# Mutating a minibinder against a carboxylic ester hydrolase

The binder covers a patch of helices and connecting loops on a carboxylic ester hydrolase from Pseudomonadota. This surface mixes nonpolar and aromatic side chains with charged groups and exposed backbone.

Target sequence: MTQRDGAWYDRMYNNRALVPEHAAHFTYWRETSAQVRATQRCFQDVAYGRGLNETLDIFPSDTANEKAPVVVFIHGGFWRALDKSDHSFIAPTFTVQGAHVVVPNYALCPTVTVSDIALQMVKCVAWVWRNIHRFGGDPSRITLMGHSAGGQLVAQLLACDWHAYAADLPPHLVTKALSISGLYELESVRATPYLKDSLRLTEQEAVRNSPAWMPAPQQATLYSVVGDIESEEFLRHNLLIQQSWGKDRVPVAEALDGLQHFSIVEALTQPGHRLHTLALELLNK

Starting binder, 90 residues: KKLFLVFIKASQKTDDIDLLKELAKEAIKDLLGQDDGPGEEDAKEAGKEFLKNVDSTSYTVPELVEAVKKVAWKFYQVEFFNDDDDPDRR

All structures and effects on binding here are computed predictions, not laboratory measurements. Each step mutates the running best, initially the starting binder, and is compared with it.

## 1. R89Y

Binder R89, in the C-terminal loop, rests against target L119. What happens when tyrosine replaces it?

Result: The modelled interface is about as good as before, and the mutation is not kept. Y89 lies against target G51, while binder D88 loses its salt bridge to target K123. These contacts may matter little, or the changes may offset each other.

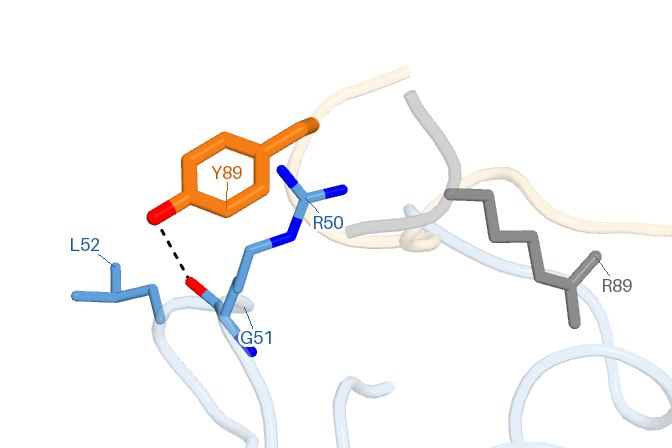
R89Y near target R50, G51 and L52, with the old binder overlaid on the new pose, the old side chain gray, the new one orange and target residues blue. Only one of the repeated predictions is pictured each time, with dashes for its possible hydrogen bonds; the text counts only contacts that most of the models share.

## 2. R89L

How does the design fare if the same arginine, beside the nonpolar target L119, becomes leucine?

Result: Predicted affinity is essentially unchanged, so R89 stays. L89 finds no lasting partner, and binder K69 adds a contact with target M214. The contact between R89 and the target seems dispensable.

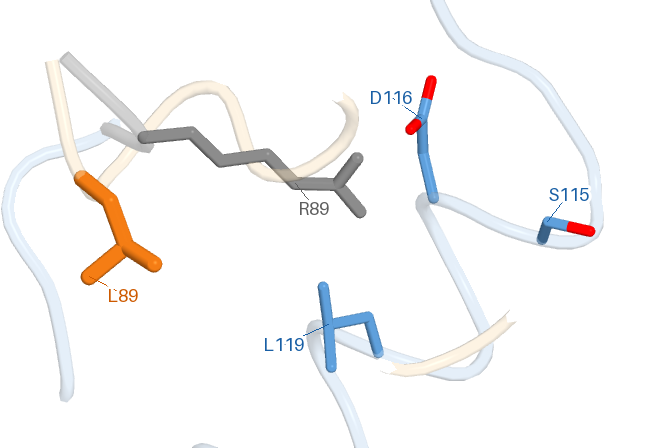
R89L with target S115, D116 and L119.

## 3. K69N

K69, in binder helix 4, lies against target W213 and P215 and hydrogen-bonds to the backbone of target A212 and S244. What does asparagine do here?

Result: The mutation is expected to hurt badly and is dropped. The binder can no longer be placed reliably, so its new contacts are unknown. Asparagine can donate hydrogen bonds, but it lacks lysine's charge and is probably too short to reach the same backbone groups.

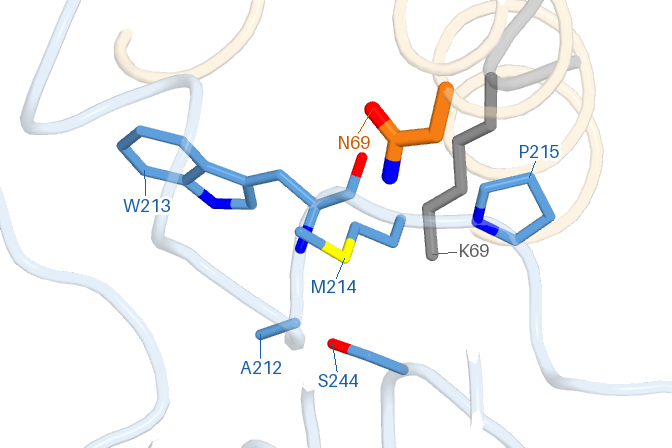
K69N with target A212, W213, M214, P215 and S244.

## 4. L5D/F81I

L5, in binder helix 1, touches target E187, V207 and W213, while F81, in binder helix 4, meets target Y165. What follows when they become aspartate and isoleucine?

Result: The modelled interface deteriorates sharply, and neither mutation is kept. No dependable binding position emerges. Aspartate may be unwelcome among nonpolar groups and the acidic E187, and isoleucine may fill the ring's space poorly, but the two effects cannot be separated.

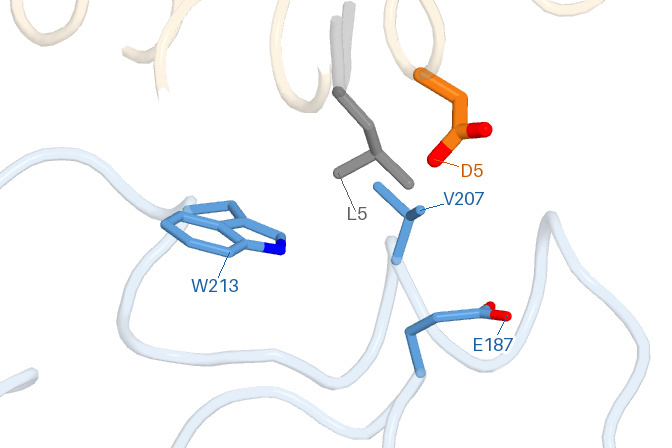
L5D with target E187, V207 and W213.

## 5. D88N

Binder loop residue D88 touches target R50 and forms a salt bridge with target K123, but also sits near the negative target E54. What is the effect of removing its charge?

Result: No real change in affinity is expected, and D88 stays. N88 only grazes target Y165, and binder F80 gains contact with target R208. Losing an attraction and a repulsion together may leave the balance even.

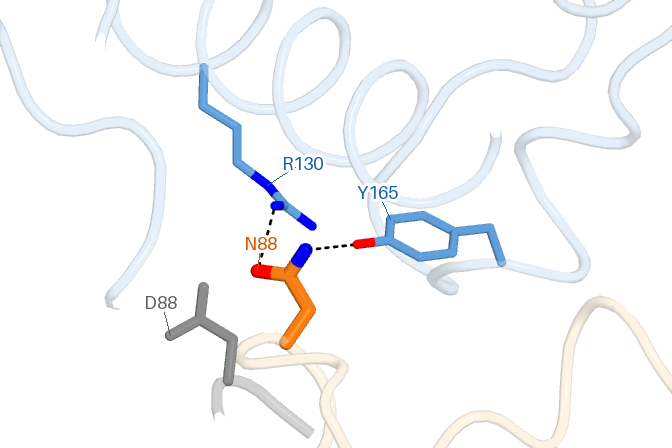
D88N with target R130 and Y165, the old binder overlaid on the new pose.

## 6. K69I

Binder K69 offers a hydrocarbon stem to target W213 and P215, and hydrogen bonds to the backbone of target A212 and S244. How does a purely nonpolar isoleucine compare?

Result: It is expected to reduce affinity greatly and is discarded. As with asparagine, the binder's placement becomes uncertain. Since both a polar and a nonpolar shorter residue fare poorly, the site probably depends on lysine's reach combined with its charged tip.

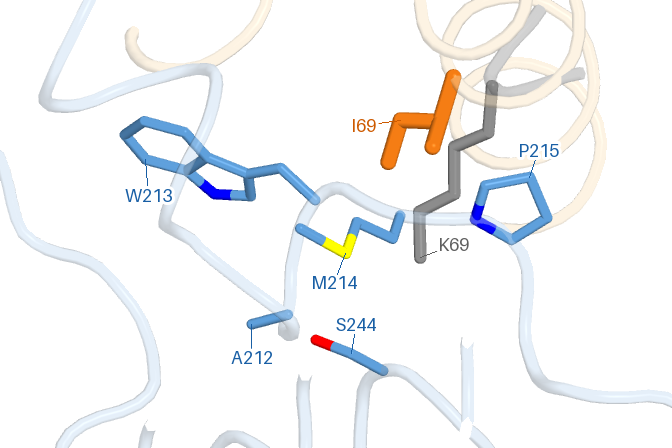
K69I with target A212, W213, M214, P215 and S244.

## 7. Q12N

Q12, in binder helix 1, brushes target W213 and L240. What comes of shortening it by one carbon?

Result: The modelled interface holds level, and the starting binder remains the running best. N12 has no persistent target contact. Binder P87 now meets target R50, and binder D88 loses its salt bridge to target K123. Position 12 appears peripheral.

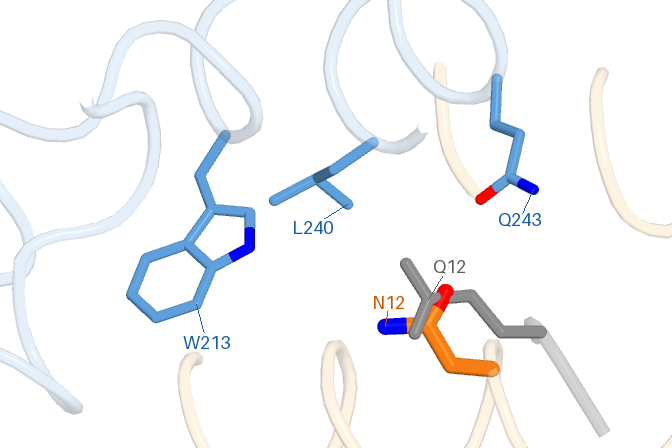
Q12N with target W213, L240 and Q243.

## 8. F80L

F80, in binder helix 4, sits on a nonpolar patch formed by target A118, L119 and V122. What happens when leucine takes the ring's place?

Result: The modelled interface improves greatly, and F80L enters the running best. L80 touches target S115 and L119. Along the same binder helix, W73 and Q77 gain hydrogen bonds to the backbone of target A159 and D161, respectively, and K69 reaches target M214. Binder L5 loses target W213, and binder D88 loses its salt bridge. The smaller side chain may let helix 4 settle into a better fit along its length.

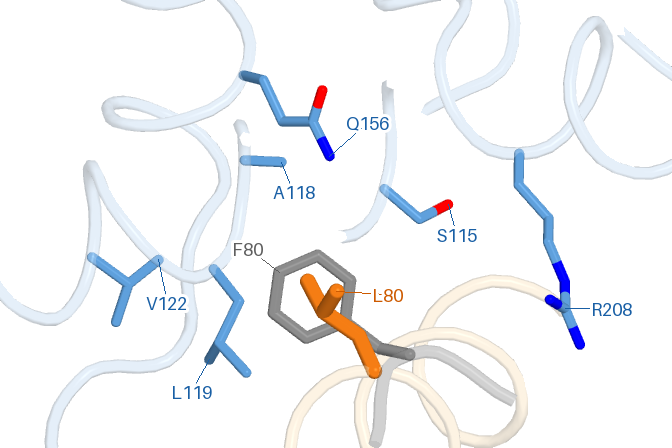
F80L with target S115, A118, L119, V122, Q156 and R208.

## 9. K2D

K2, in the binder's N-terminal loop, lies against target E203. What does reversing its charge do?

Result: The mutation is expected to enhance affinity substantially and is carried forward. D2 still touches E203 and adds a hydrogen bond to it through its own backbone, while binder E79 loses some close contact with target R208. Charge pairing does not explain the gain, since D2 and E203 are both acidic. Aspartate may instead favor a backbone shape that allows the new bond.

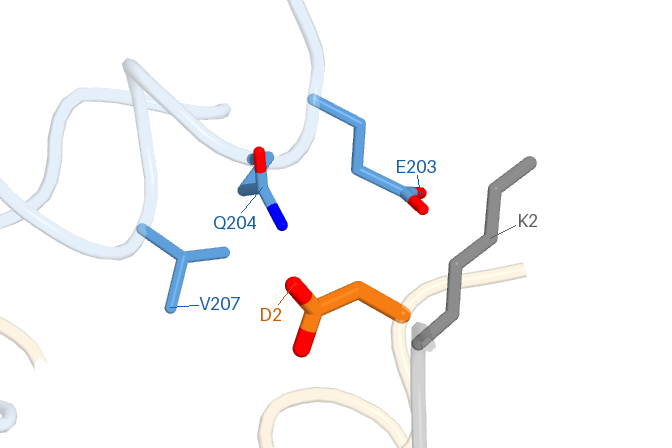
K2D with target E203, Q204 and V207.

## 10. F81S

In the running best, binder F81 nestles among target V122, C160, A164 and Y165. How does a small, polar serine fare there?

Result: A large loss of affinity is predicted, so F81 stays. S81 makes no steady contact and the binder shifts. Binder D2 loses its hydrogen bond to target E203, binder L5 leaves the same residue, and binder W73 parts from target Q156. The ring probably serves as an anchor that also holds distant contacts in place.

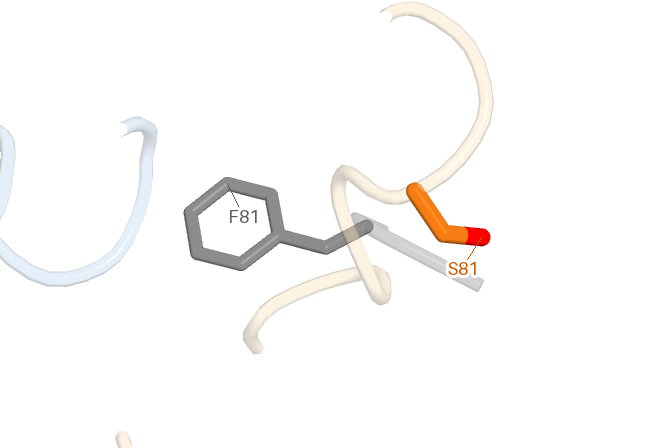
F81S, with the old binder overlaid on the new pose and no target residue near enough to draw.

## 11. Y76F

Y76, in binder helix 4, leans on target R208. What changes if its hydroxyl is removed?

Result: The mutation is expected neither to help nor to hurt, and Y76 is retained. F76 keeps the contact with R208, which suggests that the ring suffices and the hydroxyl adds little.

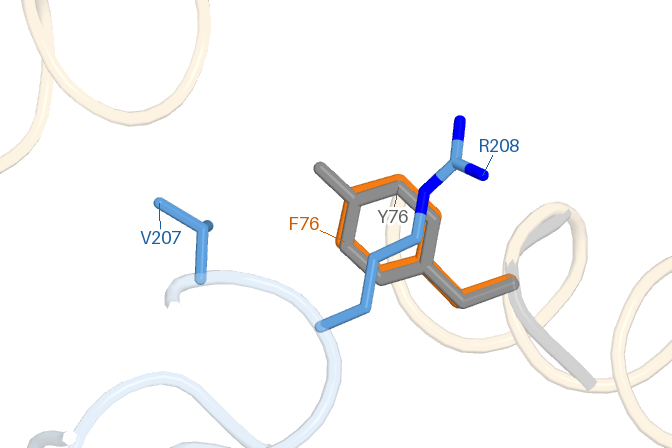
Y76F with target V207 and R208.

## 12. Q77I/P87E

Q77, in binder helix 4, hydrogen-bonds to the backbone of target D161, and binder loop residue P87 touches target R50. How do isoleucine and glutamate perform in their places?

Result: Together they are expected to hurt considerably, and both are dropped. E87 forms a salt bridge with R50, but I77 only skims D161. Binder F81 trades target V122 for L119, while binder L5 and W73 lose target E203 and Q156, respectively. Isoleucine's side chain cannot hydrogen-bond, a plausible cause, though removing proline may also loosen the loop. Neither mutation is tested alone.

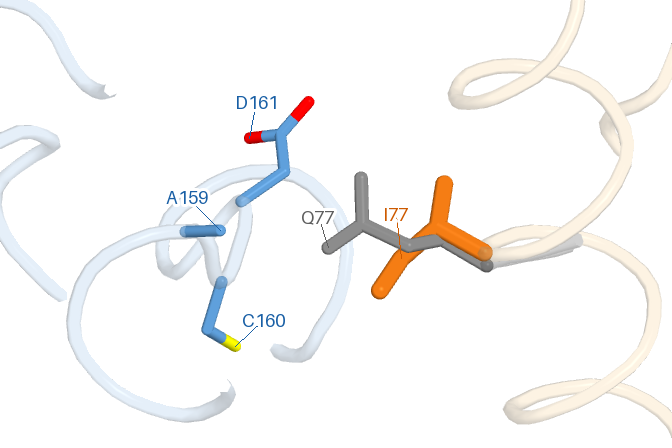
Q77I with target A159, C160 and D161.

## 13. D36F/D83K

Binder loop residue D36 has no regular target partner, and D83, in binder helix 4, touches target L119. What happens when they become phenylalanine and lysine?

Result: The pair is expected to help, and both join the running best. K83 lies against target S115 and forms a salt bridge with target D116, while F36 just reaches target R208. Binder L80 exchanges target S115 for A118. Placing a positive charge near D116 is a reasonable explanation, but the gain can be assigned only to the pair.

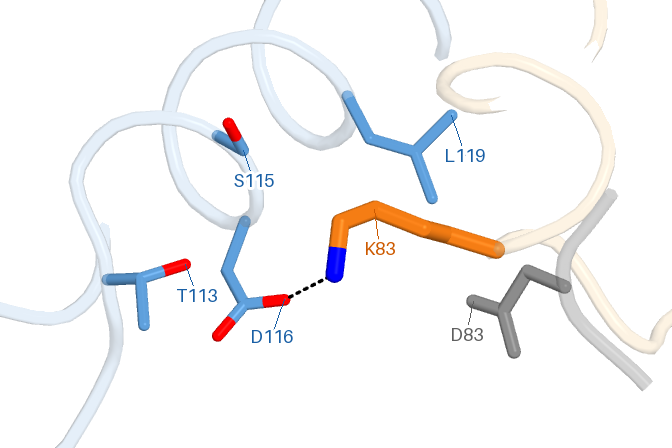
D83K with target T113, S115, D116 and L119.

## 14. K69W/F81L

Binder K69 now hydrogen-bonds to the backbone of target A212 and runs along target W213, M214 and P215. Binder F81 contacts target V122, C160, A164 and Y165. What do tryptophan and leucine bring to these sites?

Result: The modelled interface deteriorates markedly, and the running best stands. W69 touches target V207 and W213 and bonds to the W213 backbone, while L81 keeps the ring's partners except C160. Binder D2 and L5 gain target Q204 and binder K9 pairs with target E203, but D2 loses E203 and binder F4 loses target V207. The bulky tryptophan may displace the binder, and leucine may underfill its site. Either or both could be responsible.

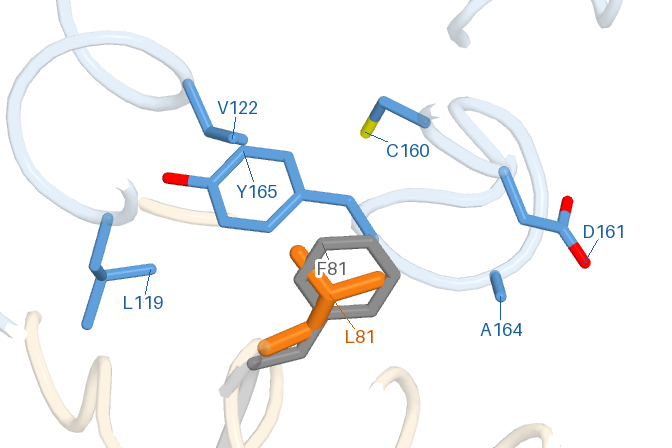
F81L with target L119, V122, C160, D161, A164 and Y165.

## 15. D16N

D16 lies in a binder loop with no consistent target contact. Does neutralizing it make a difference?

Result: Expected affinity stays about the same, and the mutation is not adopted. N16 also stays clear of the target, so this charge probably has little bearing on the interface.

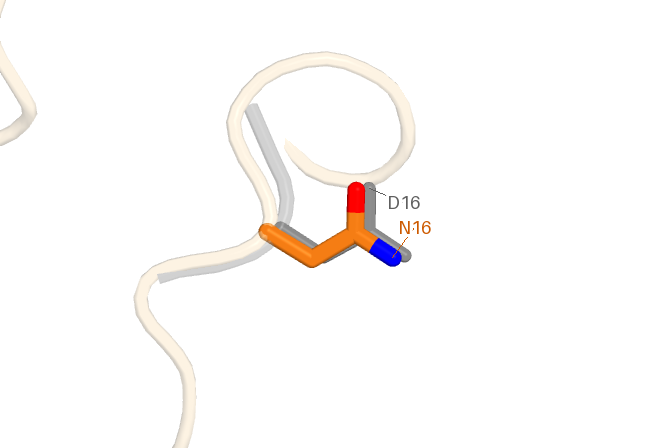
D16N, with no target residue near enough to draw.

## 16. D2N/F81V

Binder D2 touches target E203 and bonds to it through its own backbone, while binder F81 sits among target V122, C160, A164 and Y165. What follows from asparagine and valine at these positions?

Result: The pair is expected to reduce affinity steeply and is not kept. N2 preserves the E203 contacts and adds a hydrogen bond to target Q204, but V81 scarcely reaches A164 and Y165. Binder W73 loses target Q156 and A159, including its backbone bond. Binder K83 gains a salt bridge to target E205 but nears the positive target R208, and binder D86 meets target K123. Given the F81S result, the small valine is the likelier cause, although it is not isolated.

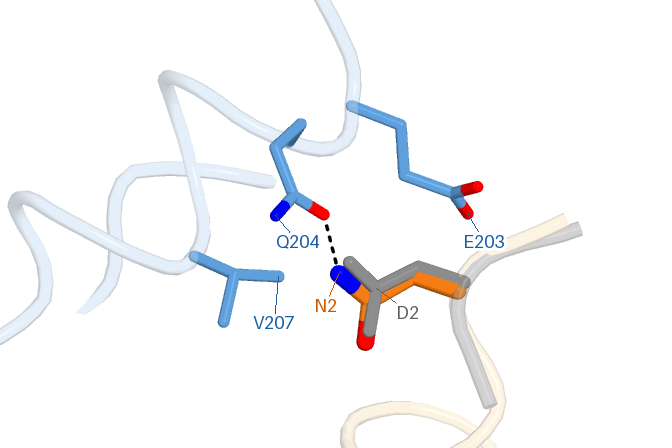
D2N with target E203, Q204 and V207.

## The overall best design

The best design carries K2D/D36F/F80L/D83K, and its confidently modelled interface is far better than that of the starting binder.

Final sequence: KDLFLVFIKASQKTDDIDLLKELAKEAIKDLLGQDFGPGEEDAKEAGKEFLKNVDSTSYTVPELVEAVKKVAWKFYQVELFNKDDDPDRR

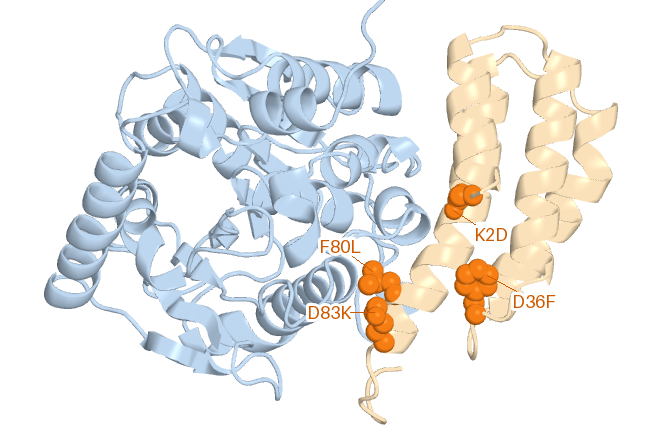
The whole final complex, with the target pale blue, the binder pale orange and side chains that differ from the start as orange spheres.

## What this target wants from a binder

The predictions favor an interface carried by binder helix 4. Position 69 suits lysine, which can lie along target W213 to P215 and reach the backbone of A212. Position 81 suits phenylalanine, set among target V122, C160, A164 and Y165. At position 80, leucine is preferred to phenylalanine, and it comes with hydrogen bonds from binder W73 and Q77 to the target backbone. Lysine at 83, facing target D116, is favored in combination with F36.

Near the binder's N-terminus, the predictions prefer aspartate to lysine at position 2. The nonpolar binder residues F4, L5 and I8 together cover target V207 and W213, though none is tested alone.

The changes to avoid are replacing K69 and shrinking F81, since every such variant is predicted to bind much more weakly. L5D and Q77I/P87E also call for caution, on evidence from paired mutations only. The mutations tried at binder positions 12, 16, 76, 88 and 89 make little difference, and a new salt bridge does not guarantee a better modelled interface.